Biochemist: One glutamate on a target helix is ringed by a whole antibody loop in the starting model. The target is region 4 of sigma-70 from Blautia: MPHGSGGGDLSGYAARMDELERKIIKARYKRIQILKEIRDHIERMEDENEKDVLVYRYIRNMKWEDIAVKMNYRRQHVLRIHGKALINFKM

The starting antibody Fv, with each chain numbered sequentially, is: VH: DVQLVESGGGLVQPGGSRKLSCAASGFSIDDAYLHWVRQAPEMGLEWVAYISGYLNVEYYGDTVKGRFTISRDNPKNTLFLQMTSLRSEDTAMYYCAREDNDPPGAWNAIAYWGQGTSVTVSS VL: NIMLTQSPSSLAVSAGERVTMSCKSTQSLYSRWIEYYLLAWYQQKPGQSPKLLIYWASYRASGVPDRFTGSGSGTDFTLTINSVQPEDLAVYYCHQGLGDTTFGGGTKLEIK

Predicted complex (target, then binder):
Amino acid sequence: MPHGSGGGDLSGYAARMDELERKIIKARYKRIQILKEIRDHIERMEDENEKDVLVYRYIRNMKWEDIAVKMNYRRQHVLRIHGKALINFKM
Amino acid sequence: DVQLVESGGGLVQPGGSRKLSCAASGFSIDDAYLHWVRQAPEMGLEWVAYISGYLNVEYYGDTVKGRFTISRDNPKNTLFLQMTSLRSEDTAMYYCAREDNDPPGAWNAIAYWGQGTSVTVSS
Amino acid sequence: NIMLTQSPSSLAVSAGERVTMSCKSTQSLYSRWIEYYLLAWYQQKPGQSPKLLIYWASYRASGVPDRFTGSGSGTDFTLTINSVQPEDLAVYYCHQGLGDTTFGGGTKLEIK
Repeated sequence: MPHGSGGGDLSGYAARMDELERKIIKARYKRIQILKEIRDHIERMEDENEKDVLVYRYIRNMKWEDIAVKMNYRRQHVLRIHGKALINFKM
Repeated sequence: DVQLVESGGGLVQPGGSRKLSCAASGFSIDDAYLHWVRQAPEMGLEWVAYISGYLNVEYYGDTVKGRFTISRDNPKNTLFLQMTSLRSEDTAMYYCAREDNDPPGAWNAIAYWGQGTSVTVSS
Repeated sequence: NIMLTQSPSSLAVSAGERVTMSCKSTQSLYSRWIEYYLLAWYQQKPGQSPKLLIYWASYRASGVPDRFTGSGSGTDFTLTINSVQPEDLAVYYCHQGLGDTTFGGGTKLEIK
């Protein structure tokens, strides 16, 4: 037990755990909302290959080799698409 | 309770400018997707602009791009629409609106709407 | 630009009847990220602001009666009212949240 060794600490311990849980929930919420904003910006791009490369790389966290296999392109071509995608993603 | 209250409408001459305000209450606008949607008399809904939440990215409809600017003042919990170079076809009821964010990150639908403020562009 | 075409432009029915209306987009509304179609339906009663009815093509918003059902996929979507009530007099708009964010032209529902 990290903190409680007697009966008198249970309410204080519970209050501290409630506070920590609220901070964790708030941080997770913010991360989800920022990812939504990035996704929505990607979805407004015109080129489907550029959208796919950004999603696979930064949202799905895929390695370049795996992206190349999934898209049926050579790795170098995926990197070329990625370069164009970063230019077109800029706000 | 979520509430959006628009103001700043009225009669404006062609070529003029007008700044609309939307006072938000019951939620913080800091992370909200906020929209302006307009409706000309006896016409359908036309999306005008939205501003994203934390990243503050602005998007505009083709008919207003270059003439209108969406912005927010997070400390005042207020959304704005700065309109310039107004035309008769900009005559409409202007609604302030918010996307739903429950569950977080999943929604692209506009769940909360104000009552609107009327803008008339006429000589 | 993604365009939405609604049909019919208007219709009139008796209370208790089943009504369907269509929304057709020029491109698929599928989001590969959330794996849903980003199509919503709104109800606007006379003199009122729009109200969200359906999101993700088929999910009812909170407080929306069971008689409202959204369906469809790809580019073809339908709003169904299974037993129309007098208070359903409104214009119904579809809306896409993918890309440039647009509304359809609306379908006016009248009750005889």

How do they meet?

Structural biologist: Every structure and every change in binding here is a prediction, not a measurement. That glutamate is target Glu37, which takes hydrogen bonds from heavy-chain Ser52 and the backbone of Gly53, Tyr54 and Leu55 in CDR-H2. The heavy chain also reaches target Tyr29, Lys36, Asp40 and His41, while the light chain covers target Glu43, Asp52 and Val55. Each round is compared with the template, the best design so far.

Biochemist: What does heavy-chain Y54N/L55K do?

Structural biologist: It is predicted to impair binding, and the model cannot place the variant reliably. In the template, Tyr54 lies against target Lys30, Gln33 and Ile34, and Leu55 against target Glu37. Polar replacements probably cover that partly greasy surface less well.

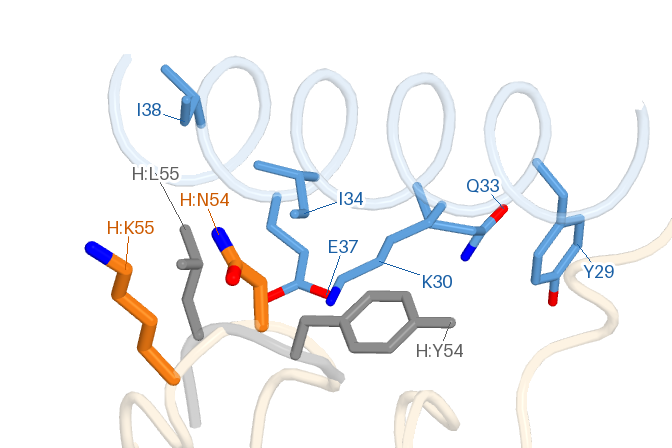
Heavy-chain Y54N/L55K laid onto the template's pose near target Ile34 and Glu37, with old side chains gray, new ones orange and target residues blue. Throughout, dashed lines are the polar contacts of just the one model drawn; the text counts only contacts that most of the models share.

Biochemist: And heavy-chain S52K with light-chain W33F?

Structural biologist: The predicted effect is strongly negative, with no trustworthy pose. Lysine could complement target Glu37 in charge, but may be too long for serine's place. In CDR-L1, phenylalanine offers less surface than the tryptophan resting on target Arg39 and Val55.

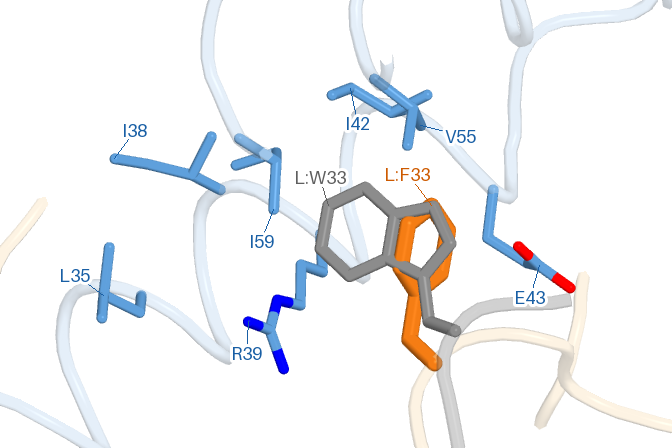
Light-chain W33F near target Arg39, Glu43 and Val55.

Biochemist: Next is heavy-chain S52D with light-chain D100E.

Structural biologist: This is a much poorer predicted binder, again without a dependable pose. Aspartate would swap a hydrogen-bond donor for a negative charge beside target Glu37. That seems the likelier problem, since light-chain Asp100 only grazes target Arg44.

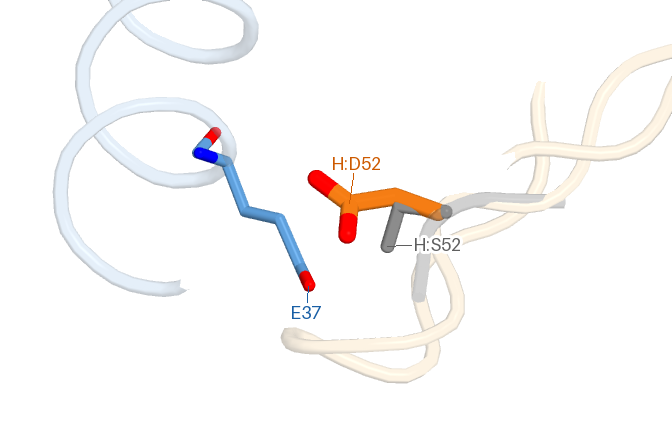
Heavy-chain S52D laid onto the template's pose beside target Glu37.

Biochemist: What about heavy-chain W107R with light-chain L98K?

Structural biologist: The pair is predicted to improve binding and becomes the template. In CDR-H3, Trp107's backbone bond to target Lys36 gives way to an arginine brushing target Arg39 and Asp40. In CDR-L3, lysine only skims target Glu43, where leucine made firmer contact. Light-chain Ile34 now meets target Arg39, but heavy-chain Glu99 loses its salt bridge to target Lys36. These contacts hardly explain the gain, though added positive charge may suit the nearby acids.

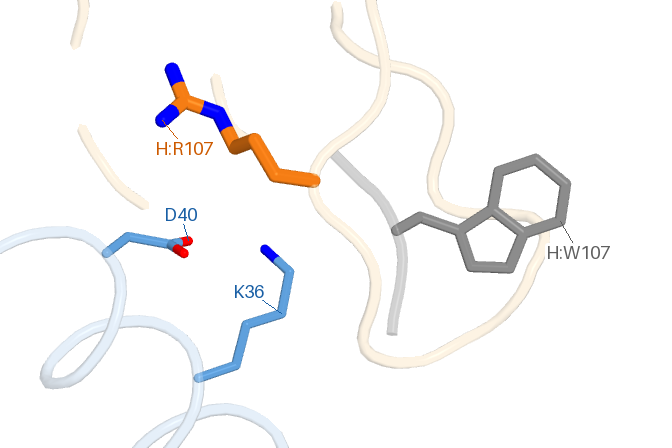
Heavy-chain W107R near target Lys36 and Asp40.

Biochemist: How does heavy-chain Y54N fare with light-chain G99F?

Structural biologist: The variant is far less likely to bind, by the model, and its pose is uncertain. The ring over target Ile34 is removed again. Light-chain Gly99 bonds to target Arg44 through its backbone, and a bulky side chain could distort that CDR-L3 geometry.

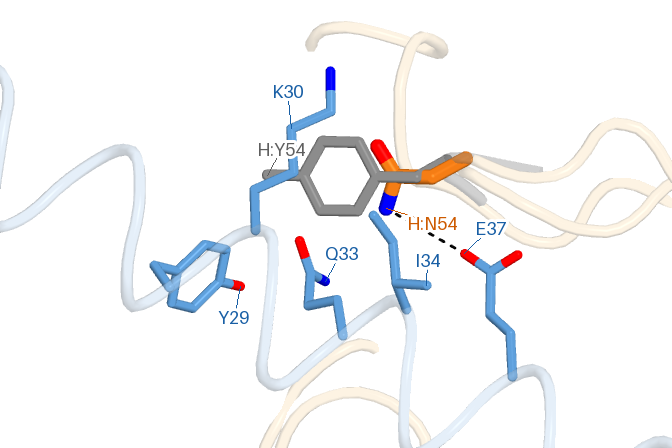
Heavy-chain Y54N near target Lys30, Gln33 and Ile34.

Biochemist: Then heavy-chain L55F/R107L?

Structural biologist: That is predicted to be very harmful, and no reliable pose emerges. Leu55 fits against target Ile34 and Glu37, where a rigid ring may sit badly. Leucine at 107 also removes the positive charge near target Asp40. Either could be responsible.

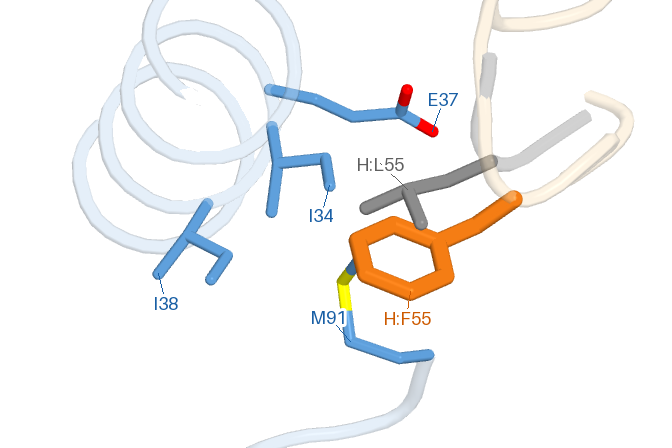
Heavy-chain L55F near target Ile34, Glu37, Ile38 and Met91.

Biochemist: What happens with heavy-chain S52G/G53S?

Structural biologist: Predicted binding is severely impaired, and the model settles on no pose. The swap deletes the Ser52 hydroxyl that bonds to target Glu37. It also adds a side chain at 53, where glycine may let the loop point its backbone at that carboxylate.

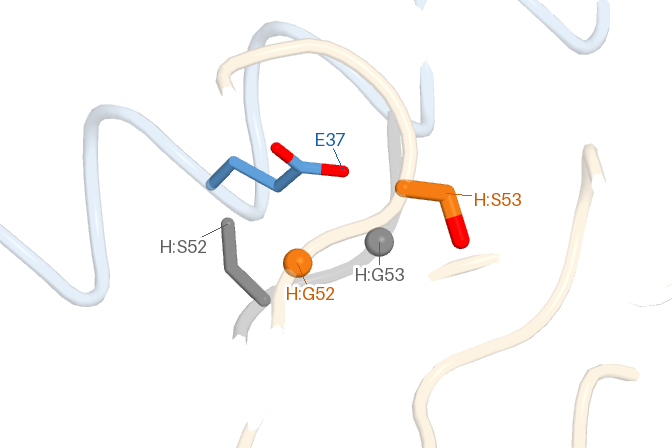
Heavy-chain S52G/G53S beside target Glu37.

Biochemist: And heavy-chain V57I with light-chain L38Y?

Structural biologist: The predicted effect is positive, so both are carried forward. Isoleucine keeps valine's contact with target Met91 and also reaches target His41. In CDR-L1, Leu38 has no lasting contact, whereas tyrosine lies against target Glu43 and hydrogen-bonds to it. Heavy-chain Arg107 also settles onto target Asp40. Both replacements plausibly fill gaps, though their shares cannot be separated.

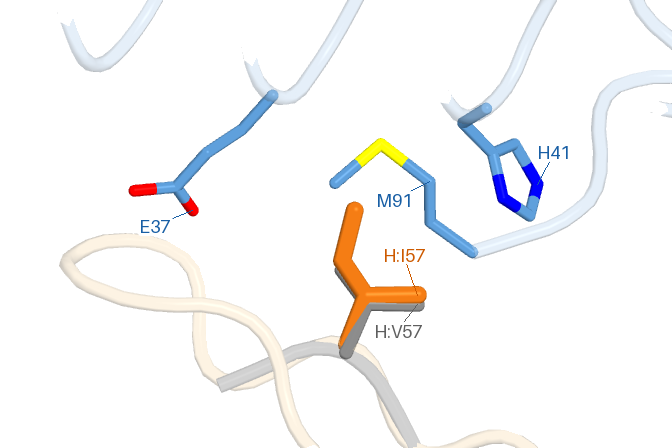
Heavy-chain V57I near target Glu37, His41 and Met91.

Biochemist: Now heavy-chain D31E/R107L.

Structural biologist: By the model, it is much less likely to bind. Asp31 in CDR-H1 touches and hydrogen-bonds to target Tyr29, but the longer glutamate merely brushes target Gln33. Leu107 gives up arginine's contact with target Asp40 and only grazes target Lys36. Reach may matter at the first position and charge at the second.

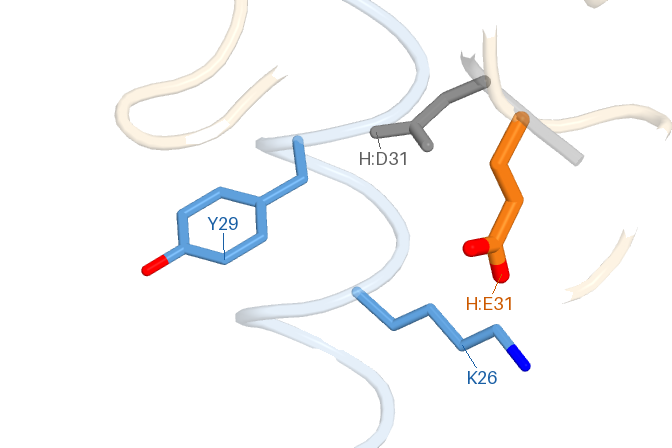
Heavy-chain D31E near target Lys26 and Tyr29.

Biochemist: What of heavy-chain Y33I with light-chain G99D?

Structural biologist: They make a poorer predicted binder. Isoleucine meets target Lys36 but lacks tyrosine's contact with target Glu37 and its hydrogen bond to target Asp40. Light-chain Asp99, despite a complementary charge, loses glycine's backbone bond to target Arg44. Heavy-chain Ser52 also lets go of target Glu37, suggesting a wider shift.

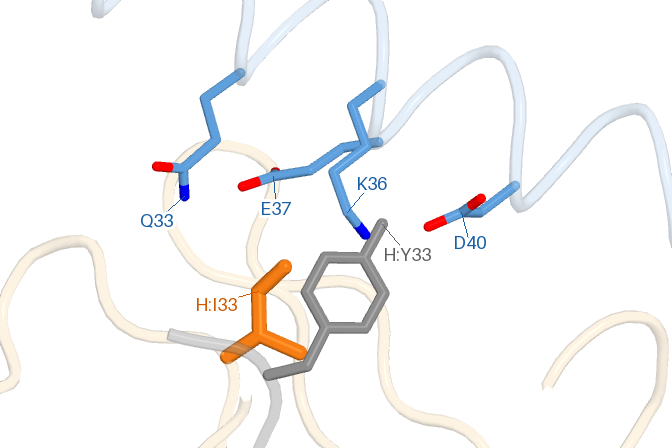
Heavy-chain Y33I near target Lys36, Glu37 and Asp40.

Biochemist: How about light-chain W33Y/G97S?

Structural biologist: It is predicted to be helpful and becomes the template. Tryptophan lies against target Arg39, Lys51, Asp52 and Val55. Tyrosine keeps Lys51 and Val55, trades Arg39 for Glu43, and hydrogen-bonds to both the side chain and backbone of target Asp52. A ring tipped with a hydroxyl seems to suit this half-greasy, half-charged patch. Position 97 makes no stable target contact either way, though an indirect contribution is possible.

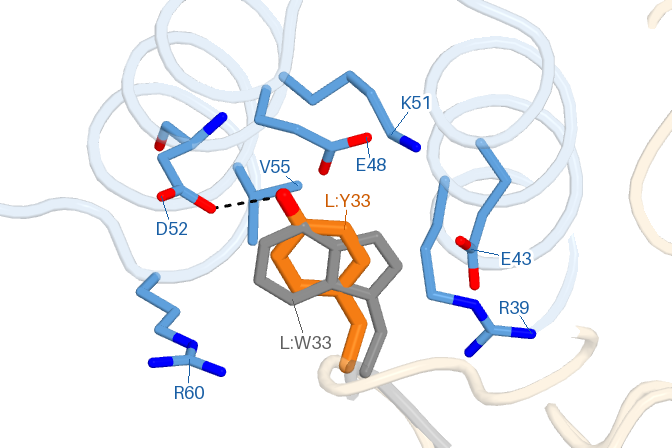
Light-chain W33Y among target Glu43, Lys51, Asp52 and Val55.

Biochemist: And heavy-chain N101D/P103Y?

Structural biologist: The predicted effect is negative. Asn101 in CDR-H3 hydrogen-bonds to target Tyr29, while aspartate scarcely reaches it, perhaps because the amide's donor is needed. Tyr103 adds only a glancing contact with target Lys36 where proline had none. Heavy-chain Asp31 loses target Tyr29 too.

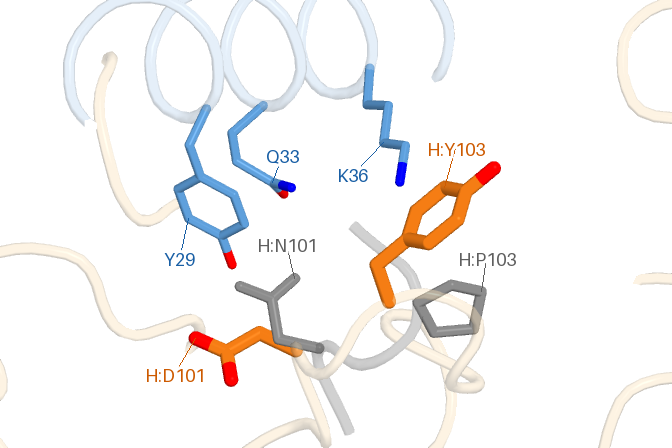
Heavy-chain N101D/P103Y near target Tyr29, Gln33 and Lys36.

Biochemist: What does heavy-chain S28T/N108D bring?

Structural biologist: It is predicted to be harmless but no better, so the template stays. Position 28 has no steady contact before or after. Unlike the template's asparagine, Asp108 forms a salt bridge with target Lys36, but it also sits near target Asp40. Attraction and repulsion may cancel.

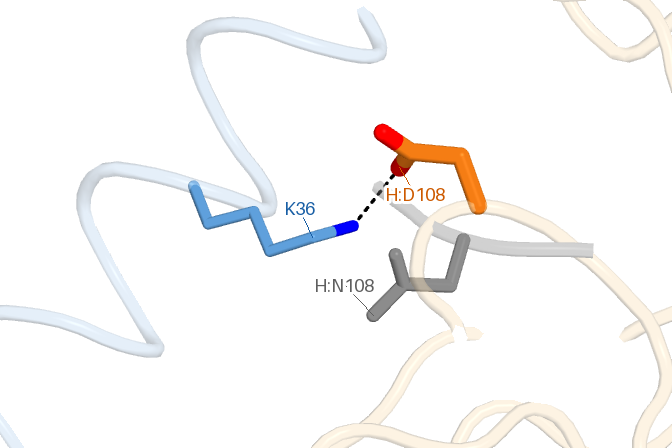
Heavy-chain N108D beside target Lys36.

Biochemist: Next, heavy-chain L55I with light-chain Y33F.

Structural biologist: Together they are predicted to impair binding. Ile55 keeps the backbone bond to target Glu37 but exchanges contact with target Ile38 for Met91. Light-chain Phe33 still covers target Glu43, Lys51 and Val55, yet without a hydroxyl it cannot bond to target Asp52, a plausible cost.

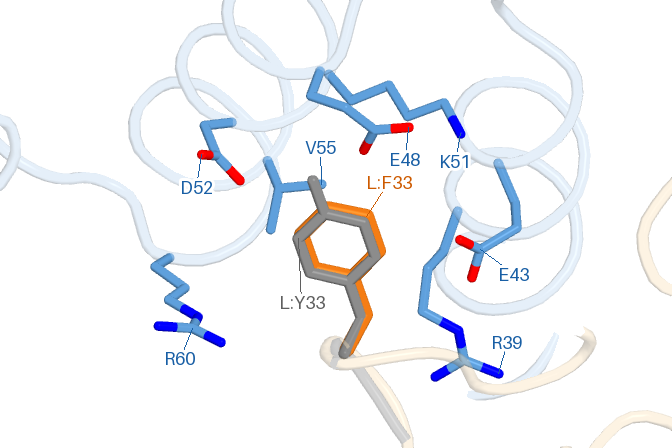
Light-chain Y33F among target Glu43, Lys51, Asp52 and Val55.

Biochemist: And heavy-chain Y33P with light-chain Y38I?

Structural biologist: The model makes this one less likely to bind. Heavy-chain Tyr33 spans target Lys36, Glu37 and Asp40, and light-chain Tyr38 bonds to target Glu43. Neither replacement holds any lasting contact, presumably because both are shorter and lack a hydroxyl.

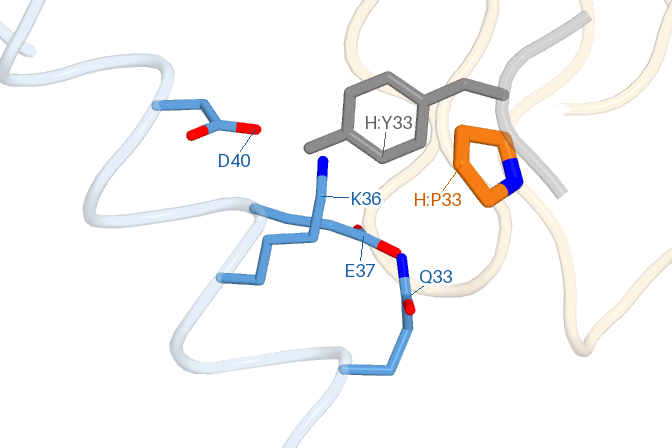
Heavy-chain Y33P near target Lys36, Glu37 and Asp40.

Biochemist: What about heavy-chain L55Y/R107N?

Structural biologist: The result is a far poorer predicted binder. Tyr55 retains target Glu37 and reaches Met91, but leaves Ile34 and Ile38, which leucine seems to fit better. The shorter, neutral Asn107 loses target Asp40.

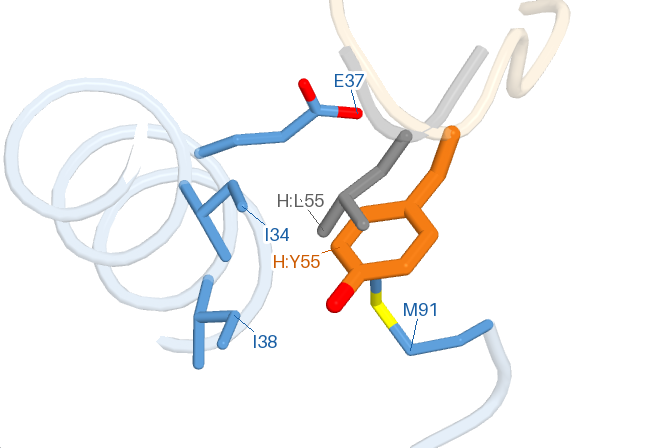
Heavy-chain L55Y near target Ile34, Glu37, Ile38 and Met91.

Biochemist: How does heavy-chain A106P do with light-chain Y33F?

Structural biologist: It is predicted to be harmful. Proline presses on target Lys36, which alanine only skims, but neighbouring heavy-chain Pro104 loses target Tyr29 and Gly105 loses its bond to target Gln33. Light-chain Phe33 again forfeits the bonds to target Asp52. That recurrence points to the hydroxyl, although Y33F never appears alone.

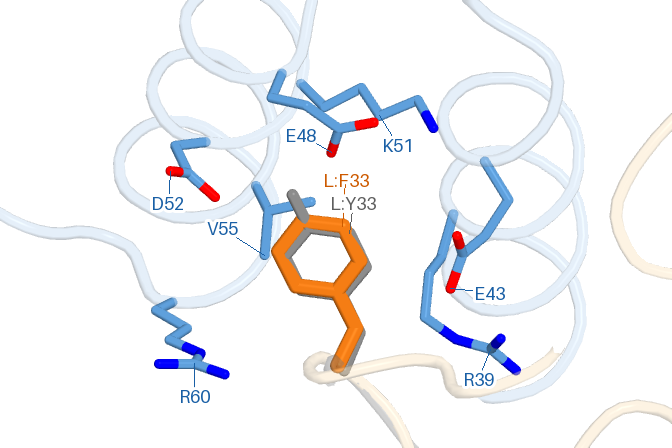
Light-chain Y33F near target Lys51, Asp52 and Val55.

Biochemist: And heavy-chain Y33D with light-chain S31H?

Structural biologist: The predicted effect is sharply negative. Asp33 forms a salt bridge with target Lys36, but gives up tyrosine's hold on target Asp40 and brings a like charge close to target Glu37. Light-chain His31 trades serine's hydrogen bond to target Glu43 for one to target Arg39. The lost ring and the repulsion may outweigh the new bridge.

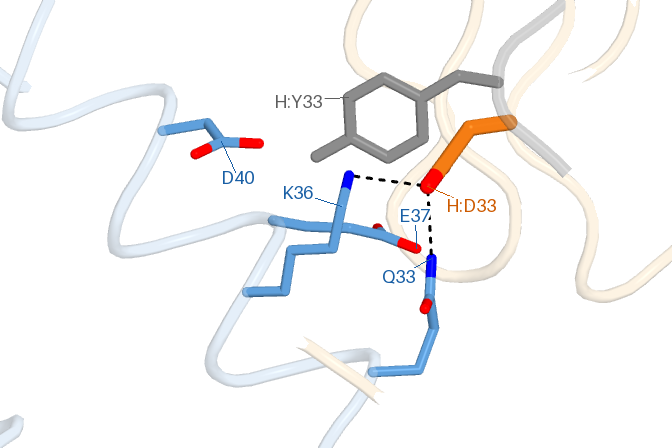
Heavy-chain Y33D near target Gln33, Lys36, Glu37 and Asp40.

Biochemist: Which design comes out best overall?

Structural biologist: The one with heavy-chain V57I/W107R and light-chain W33Y/L38Y/G97S/L98K. It is a far better predicted binder than the start, though its modelled interface is only moderately confident. Its sequence is: VH: DVQLVESGGGLVQPGGSRKLSCAASGFSIDDAYLHWVRQAPEMGLEWVAYISGYLNIEYYGDTVKGRFTISRDNPKNTLFLQMTSLRSEDTAMYYCAREDNDPPGARNAIAYWGQGTSVTVSS VL: NIMLTQSPSSLAVSAGERVTMSCKSTQSLYSRYIEYYYLAWYQQKPGQSPKLLIYWASYRASGVPDRFTGSGSGTDFTLTINSVQPEDLAVYYCHQSKGDTTFGGGTKLEIK

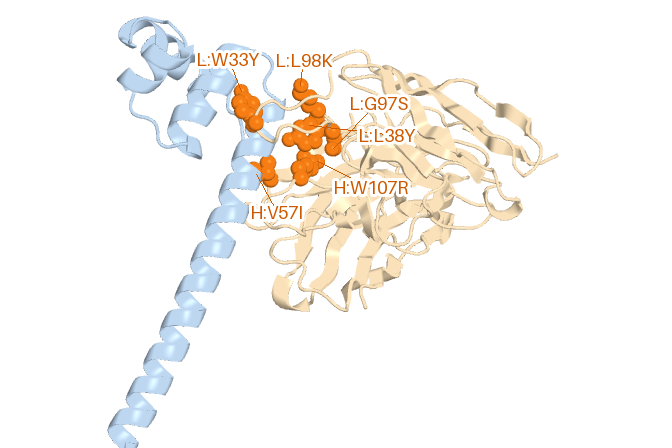
The whole final complex, with the target pale blue, the binder pale orange and side chains that differ from the start as orange spheres.

Biochemist: So what does this target want from a binder?

Structural biologist: The replacements come in pairs, so single positions are read by inference. The predictions favor hydrogen-bond donors for the target's acids: small heavy-chain Ser52 and Gly53 around Glu37, heavy-chain Tyr33 at Asp40, light-chain Tyr38 at Glu43 and light-chain Tyr33 at Asp52. They favor ring or aliphatic cover from heavy-chain Tyr54, Leu55 and Ile57 over target Ile34, Ile38 and Met91. Short polar heavy-chain Asp31 and Asn101 suit target Tyr29.

Positive charge also fits, with heavy-chain Arg107 by target Asp40 and light-chain Arg32 bridging to target Glu48 and Asp52, while light-chain Gly99 offers its backbone to target Arg44. The predictions argue against new carboxylates beside target Glu37, larger side chains at the heavy-chain 52, 53 and 55 positions or light-chain 99, and removing the tyrosine hydroxyls that meet the target's acids.